Shaping a nanobody against a MalT-like TPR domain

The binder covers a mostly helical surface of a MalT-like TPR region domain-containing protein from an unclassified Mesorhizobium. Aromatic and aliphatic side chains lie there alongside polar and charged ones.

Target sequence: MQRFSVLHGLCASSYFAGKMEDAFALARQIVEFADRQVDPTFKLVAYRLLGTTQVLTGRSREALESLQSAERYRDPDR

Starting nanobody: QVQLVESGGGSVQAGGSLRLSCAASGNTYLILVMGWFRQAPGKEREGVAALVVPFDVTYYADSVKGRFTVSLDNAKNTVYLQMNSLKPEDTALYYCAATTKLQRGNFLDPGYYDYWGQGTQVTVSA

The two are predicted to dock like this:
């Protein structure tokens, strides 16, 4: 949990600093971490962040795939 | 593509609290920013709060800072506006809005939003 929050915060800071390729690289690390977690909320948040940073770096086709993947992990019963 | 439905409006005495909900449906994975807006009779629609969803970052109008809190329930895809210490000046029709675009700028500007709910009335009595 703490590593996820730290990486997420660094990703957000990179976005606000205008460092979009850095934000994208951090989003990939966040997905790697989230893929090892049981709780699907980690995957939802991580893939949405990956998709967002892919939009910001001009990777539009990949972004759509990532955002759609994030939706697969949504669990309204939680 | 995206539908937004607000709920939770009502009448309350000054100093009271209300919690508004905005349930999103449809292609919700495309939503990157959600906002709350309000319009009082005879006034222009104004931004109240916004949430940049992927980064969990919030913005508030000066008039509501410290009293209102926006939050997201990721599992239910529902955005909330907790309104505390309500004043008669907060009386308005409150709208939920969403956009699939992430641009740096004024997220409290209604012109950035593509999707709108029908609104829910909040009335605060003196």
């Amino acid at each position: 949990m703490q590593r996820f929050s730290v990486l997420h915060g660094l990703c957000a800071s990179s976005y606000f600093a205008g460092k979009m390729e850095d934000a994208f690289a951090l989003a990939r690390q966040i997905v790697e971490f989230a893929d090892r977690q049981v709780d699907p909320t980690f995957k939802l948040v991580a893939y949405r962040l990956l998709g967002t940073t892919q939009v910001l770096t001009g990777r539009s086709r990949e972004a759509l795939e990532s955002l759609q993947s994030a939706e697969r992990y949504r669990d309204p019963d939680r | 593509q995206v539908q937004l439905v607000e709920s939770g409006g009502g009448s309350v005495q000054a100093g009271g609290s209300l919690r508004l909900s905005c349930a999103a449906s449809g292609n919700t994975y495309l939503i990157l920013v959600m906002g709350w807006f309000r319009q009082a009779p005879g006034k222009e629609r104004e931004g109240v709060a916004a949430l940049v969803v992927p980064f969990d970052v919030t913005y508030y109008a000066d008039s509501v800072k410290g009293r209102f809190t926006v939050s997201l329930d990721n599992a239910k895809n529902t955005v909330y506006l907790q309104m505390n210490s309500l004043k008669p000046e907060d009386t308005a029709l409150y709208y939920c809005a969403a956009t699939t675009k992430l641009q740096r700028g004024n997220f409290l500007d209604p012109g950035y939003y593509d999707y709108w709910g029908q609104g829910t009335q909040v009335t605060v009595s003196a």

All structures and binding effects described here are computed, not measured. Numbering runs sequentially along each chain and follows no antibody scheme. Changes are always in the binder, and the residues they touch are the target's. Each step modifies the reference, the best design so far.

1. Leucine 102 to isoleucine alters a CDR3 residue resting on the target's Tyr15 and Leu56. With this change, the binder is expected to bind more tightly, and it becomes the reference. Ile102 keeps Leu56, adds Thr52 and Val55, and forms a backbone hydrogen bond to Tyr15. Its shape may suit this largely nonpolar patch better.

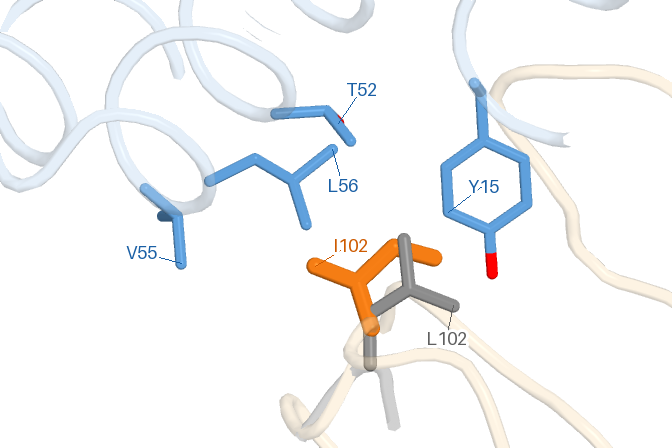
Leucine 102 to isoleucine beside the target's Tyr15, Thr52, Val55 and Leu56, with the old side chain gray, the new one orange and target residues blue. In every panel, a dashed line is a polar contact in that particular model; the text counts only contacts that most of the models share.

2. Leucine 32 to phenylalanine in CDR1 accompanies proline 54 to serine and valine 57 to isoleucine in CDR2. Leu32 grazes Arg48, Thr52 and Leu67; Pro54 contacts His8, Arg48 and Thr52; Val57 touches Phe16. The variant's affinity probably rises above the reference's, so all three carry forward. Phe32 meets Tyr15 and Thr52, Ser54 touches Leu49 and hydrogen-bonds to Thr52, and Ile57 reaches Ala12 and Tyr15. Fuller packing may outweigh the loss of Ile102's backbone bond, though this step cannot apportion credit.

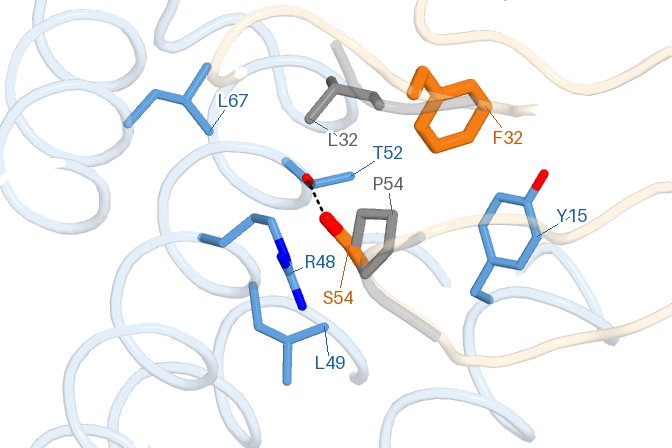
Proline 54 to serine and leucine 32 to phenylalanine, with the target's Tyr15, Arg48, Leu49, Thr52 and Leu67.

3. Arginine 104 to isoleucine replaces a CDR3 residue that lies against Tyr15 and Met20 and hydrogen-bonds to Phe16's backbone. The change yields a binder predicted to grip less firmly than the reference. Ile104 only brushes Tyr15 and Met20, apparently lacking arginine's reach and hydrogen-bond donors.

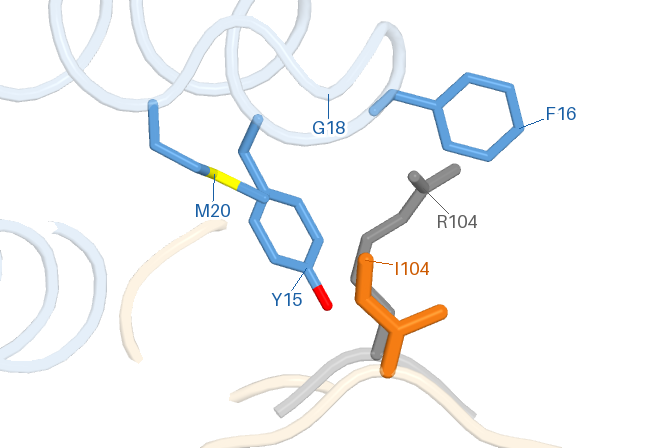
Arginine 104 to isoleucine near the target's Tyr15, Phe16, Gly18 and Met20.

4. Isoleucine 102 to arginine puts a charge against Thr52, Val55 and Leu56. What this produces is weaker predicted binding. Arg102 keeps those contacts and adds hydrogen bonds to Tyr15 and Thr52, but the binder's Phe55 loses Thr52 and Thr53. The new bonds probably cannot repay disturbed packing and a charge in nonpolar surroundings.

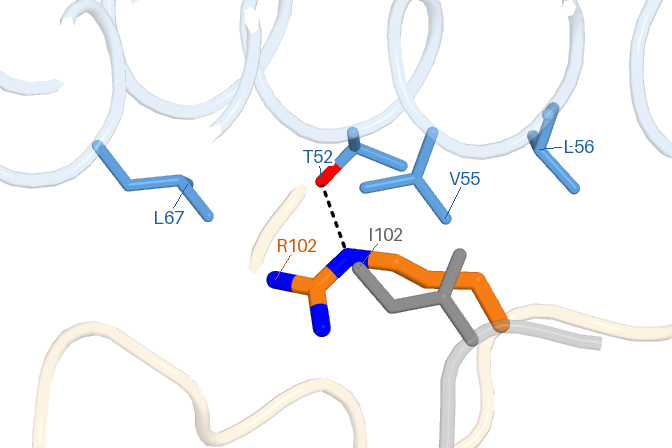
Isoleucine 102 to arginine near the target's Thr52, Val55, Leu56 and Leu67.

5. Valine 53 to aspartate, phenylalanine 55 to serine and arginine 104 to tryptophan come together. Val53 touches Arg48, Arg104 spans Tyr15, Phe16 and Met20, and Phe55 nestles among Cys11, Ala12, Tyr15, Leu49, Thr52, Thr53 and Leu56. The binder is expected to bind far less tightly. No reliable pose emerges; emptying the ring's pocket is one plausible cause.

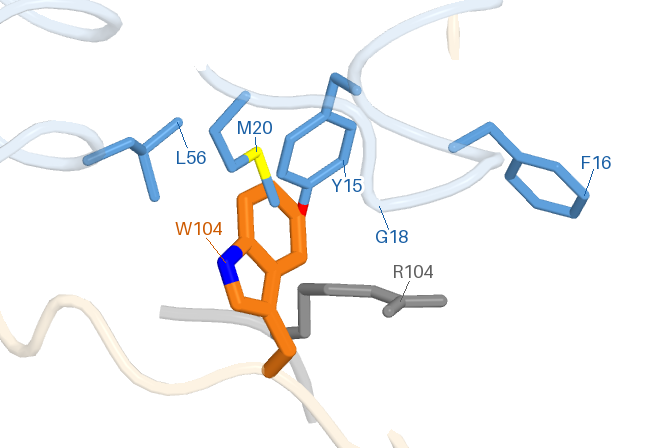
Arginine 104 to tryptophan, overlaid on the earlier design's pose, with the target's Tyr15, Phe16, Gly18, Met20 and Leu56.

6. Aspartate 56 to histidine alters a CDR2 residue that scarcely reaches the target's His8. Affinity probably stays level with the reference, which is retained. His56 packs and hydrogen-bonds against His8, while the binder's framework residue Asn74 loses Leu44. The gain and loss may cancel.

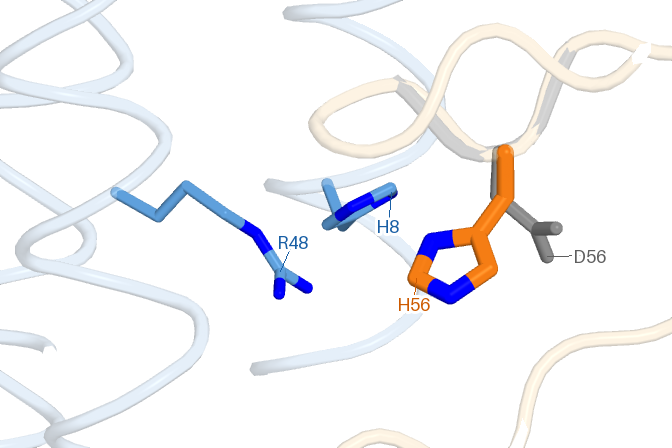
Aspartate 56 to histidine near the target's His8 and Arg48.

7. Threonine 28 to isoleucine enlarges a CDR1 residue that skims the target's Glu71 and Arg74. This yields a binder predicted to grip about as firmly, and the reference stands. Ile28 leans on both residues, but framework contacts disappear, including the hydrogen bond from the binder's Asn77 to Arg74. One set of contacts seems to replace another.

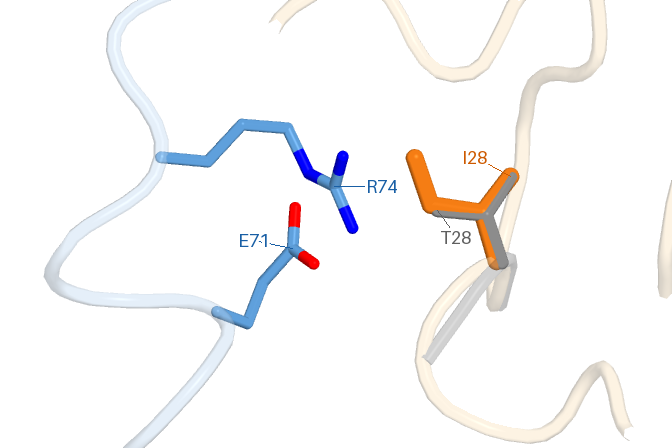
Threonine 28 to isoleucine beside the target's Glu71 and Arg74.

8. Serine 54 to alanine removes a hydroxyl from a residue that touches Leu49 and hydrogen-bonds to Thr52 and, through its backbone, His8. The result is essentially unaltered predicted binding, so serine stays. Ala54 keeps the His8 bond and packing against Thr52, suggesting that the hydroxyl is dispensable.

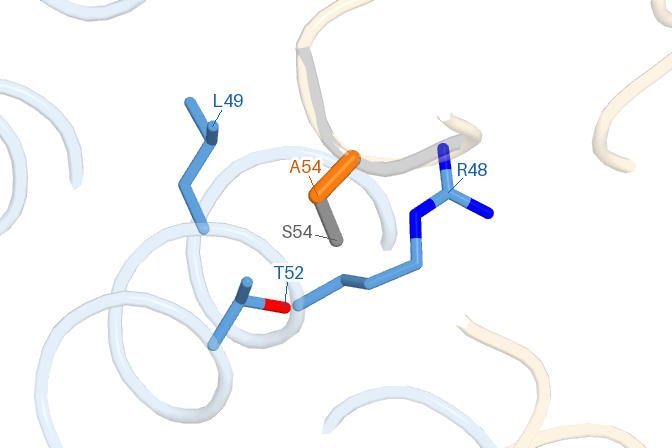
Serine 54 to alanine near the target's Arg48, Leu49 and Thr52.

9. Threonine 28 to valine joins valine 53 to threonine and phenylalanine 107 to tyrosine. Thr28 skims Glu71 and Arg74, Val53 rests on Arg48, and Phe107 in CDR3 grazes Tyr15. With these changes, the binder is expected to bind less tightly. Val28 remains marginal, Tyr107 hydrogen-bonds to Tyr15, and Thr53 trades packing for a backbone hydrogen bond to Arg48. That trade may be costly, but it is not tested alone.

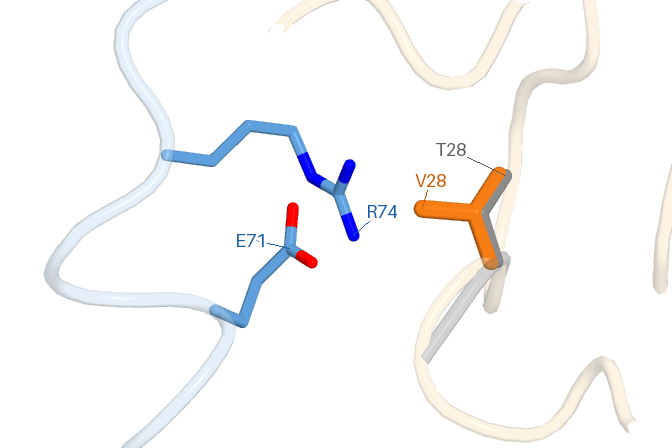
Threonine 28 to valine beside the target's Glu71 and Arg74.

10. Phenylalanine 55 to glutamine substitutes an amide for the ring lodged between the target helices bearing Tyr15 and Thr52. Affinity probably sinks far below the reference's. Gln55 hydrogen-bonds to Ala12's backbone but packs only against Ala12 and Tyr15. A flexible polar chain seems a poor filling for this largely hydrophobic pocket.

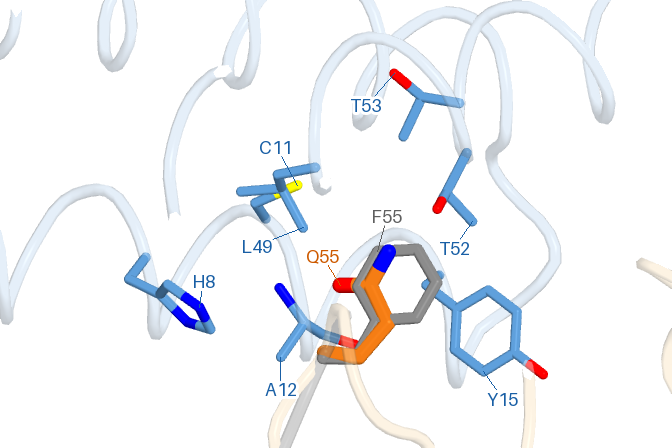
Phenylalanine 55 to glutamine among the target's His8, Cys11, Ala12, Tyr15, Leu49, Thr52 and Thr53.

11. Serine 54 to arginine, isoleucine 57 to phenylalanine and isoleucine 102 to aspartate are combined. Ser54 adjoins His8, Leu49 and Thr52; Ile57 covers Ala12 and Tyr15; Ile102 meets Thr52, Val55 and Leu56. They yield a binder predicted to grip far less firmly. Its placement is uncertain, and either crowding or misplaced charge could be responsible.

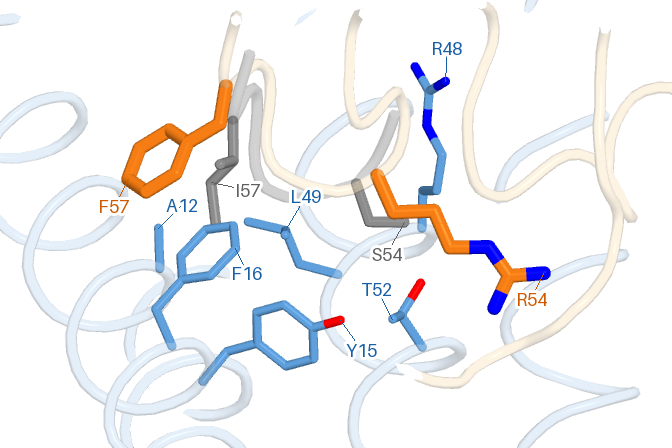
Serine 54 to arginine and isoleucine 57 to phenylalanine, with the target's Ala12, Tyr15, Phe16, Arg48, Leu49 and Thr52.

12. Leucine 30 to arginine accompanies phenylalanine 55 to isoleucine and arginine 104 to phenylalanine. Leu30 in CDR1 hardly reaches Leu64, Phe55 fills its pocket, and Arg104 bonds to Phe16's backbone. What these produce is much weaker predicted binding, without a dependable pose. Isoleucine may not reproduce the flat ring's fit, although the other changes cloud that inference.

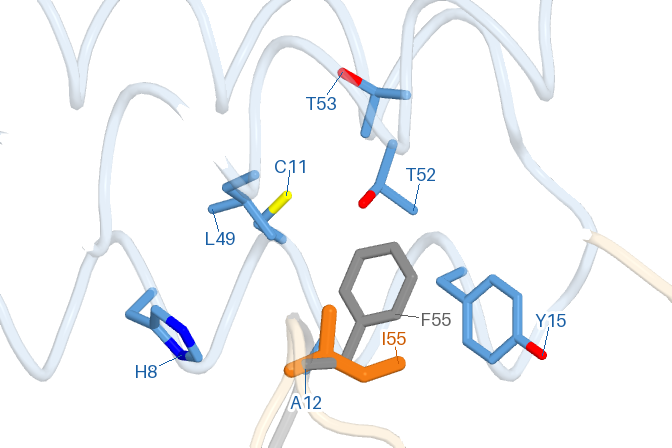
Phenylalanine 55 to isoleucine, overlaid on the earlier design's pose, with the target's His8, Cys11, Ala12, Tyr15, Leu49, Thr52 and Thr53.

13. Tyrosine 29 to threonine joins serine 54 to phenylalanine and isoleucine 102 to lysine. Tyr29 in CDR1 lies across Leu67, Gln68 and Glu71, while Ser54 and Ile102 both contact Thr52. The binder is expected to bind far less tightly and cannot be placed with confidence. Lost aromatic packing, added bulk and a new charge could each contribute.

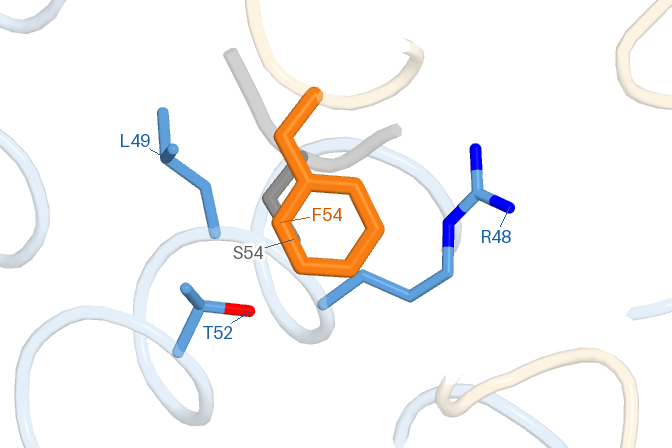
Serine 54 to phenylalanine near the target's Arg48, Leu49 and Thr52.

14. Phenylalanine 32 to isoleucine, phenylalanine 55 to serine and arginine 104 to lysine alter three neighbors of the target's Tyr15. Both rings also touch Thr52, and Arg104 reaches Phe16 and Met20. Affinity probably falls far below the reference's. No trustworthy complex is obtained, perhaps because two rings leave the interface at once.

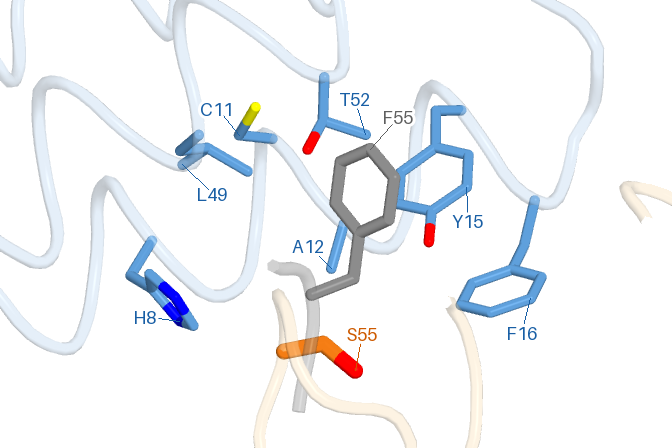
Phenylalanine 55 to serine among the target's His8, Cys11, Ala12, Tyr15, Phe16, Leu49 and Thr52.

15. Valine 53 to isoleucine lengthens the CDR2 side chain resting on Arg48. This yields a binder predicted to grip more firmly, and it becomes the reference. Ile53 has the same partner, so the contacts alone do not explain the gain. The extra carbon may cover arginine's aliphatic stem more fully.

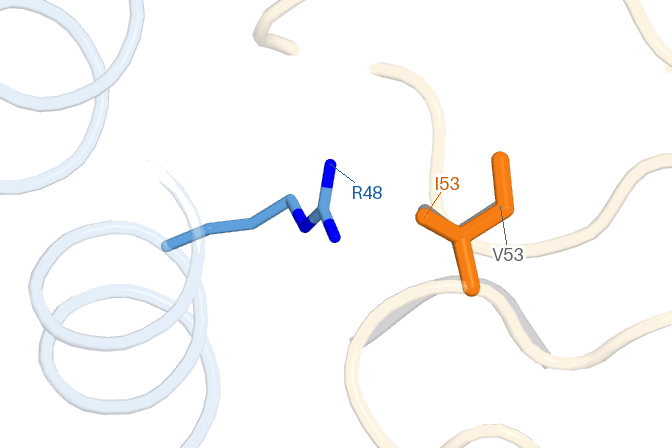
Valine 53 to isoleucine beside the target's Arg48.

16. Isoleucine 102 to phenylalanine brings a ring to the target's Thr52, Val55 and Leu56. The result is about the same predicted binding, so isoleucine stays. Phe102 keeps Thr52 and Val55 but loses Leu56, and the binder's Gln103 loses a backbone hydrogen bond to Tyr15. This patch appears to accept more than one hydrophobic shape.

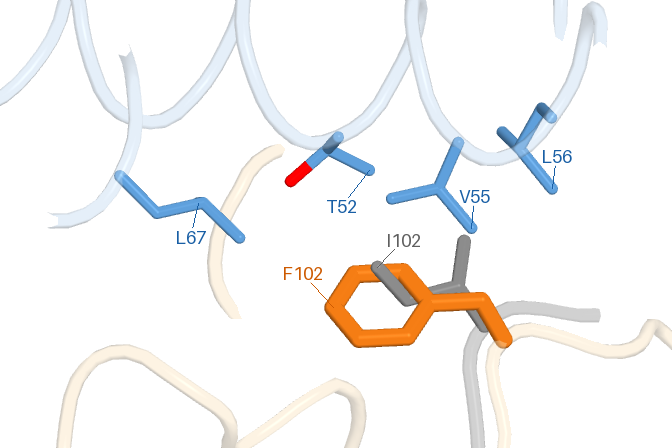
Isoleucine 102 to phenylalanine near the target's Thr52, Val55, Leu56 and Leu67.

17. Arginine 104 to histidine shortens a residue now touching Tyr15, Gly18 and Met20 and bonded to Phe16's backbone. With histidine, the binder is expected to bind less tightly. His104 contacts only Tyr15, hydrogen-bonding to its backbone instead. As with isoleucine, insufficient reach is a likely reason.

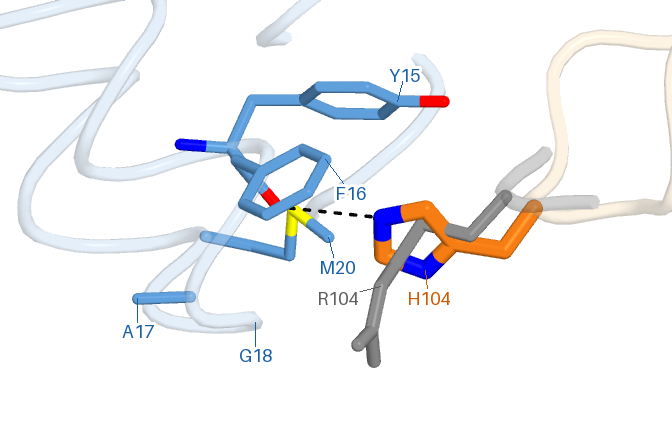
Arginine 104 to histidine near the target's Tyr15, Phe16, Ala17, Gly18 and Met20.

18. Isoleucine 57 to valine restores the starting residue where isoleucine covers Ala12 and Tyr15. Affinity probably sinks far below the reference's. Val57 touches Phe16 instead, the binder's Gln103 loses its bond to Tyr15, and Arg104 loses Gly18. One carbon thus seems to help seat CDR3 as well, suggesting that Ile57 contributes to the gain in step 2.

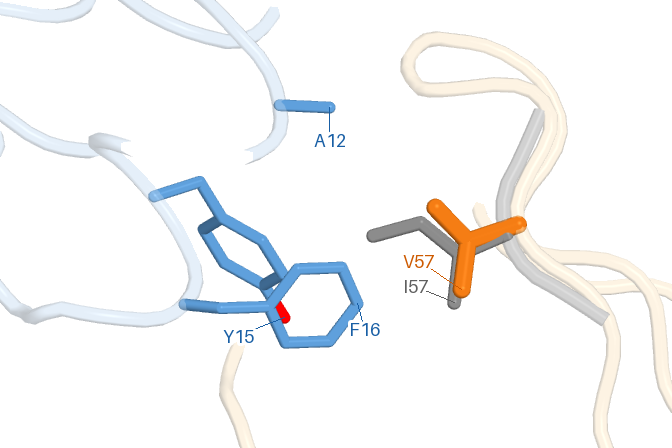
Isoleucine 57 to valine beside the target's Ala12, Tyr15 and Phe16.

The best design comes from step 15 and carries Phe32, Ile53, Ser54, Ile57 and Ile102. It is predicted to bind far better than the starting nanobody, with a confidently modelled interface.

Final nanobody: QVQLVESGGGSVQAGGSLRLSCAASGNTYLIFVMGWFRQAPGKEREGVAALVISFDITYYADSVKGRFTVSLDNAKNTVYLQMNSLKPEDTALYYCAATTKIQRGNFLDPGYYDYWGQGTQVTVSA

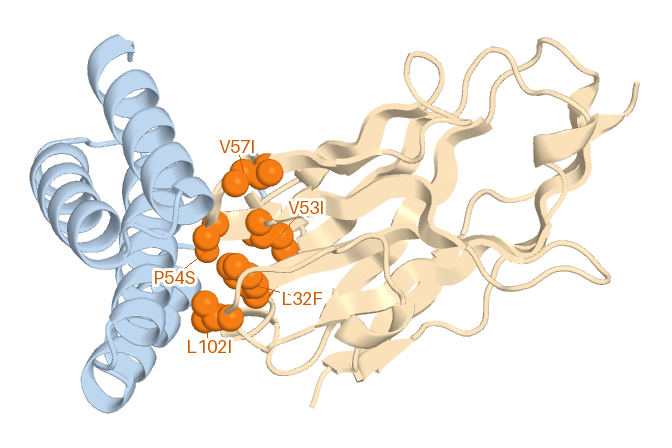
The final complex, with the target pale blue, the binder pale orange and side chains that differ from the start as orange spheres.

Against this target, the predictions favor hydrophobic packing around its Tyr15 and Thr52. The binder's Phe55 fills the central pocket, supported by Ile57 against Ala12 and Tyr15. They also favor isoleucine at binder position 53, isoleucine or phenylalanine at 102, serine or alanine at 54, and arginine at 104 to reach the target's Phe16 backbone. The binder's Tyr29 and Phe32 add aromatic packing, and its framework Asn74 and Asn77 add hydrogen bonds, though none is tested alone. Extra contacts at binder positions 28 and 56 bring no clear predicted benefit. The predictions disfavor replacing the ring at 55, shortening 57 or 104, placing charge at 102 and, less certainly, adding bulk at 54.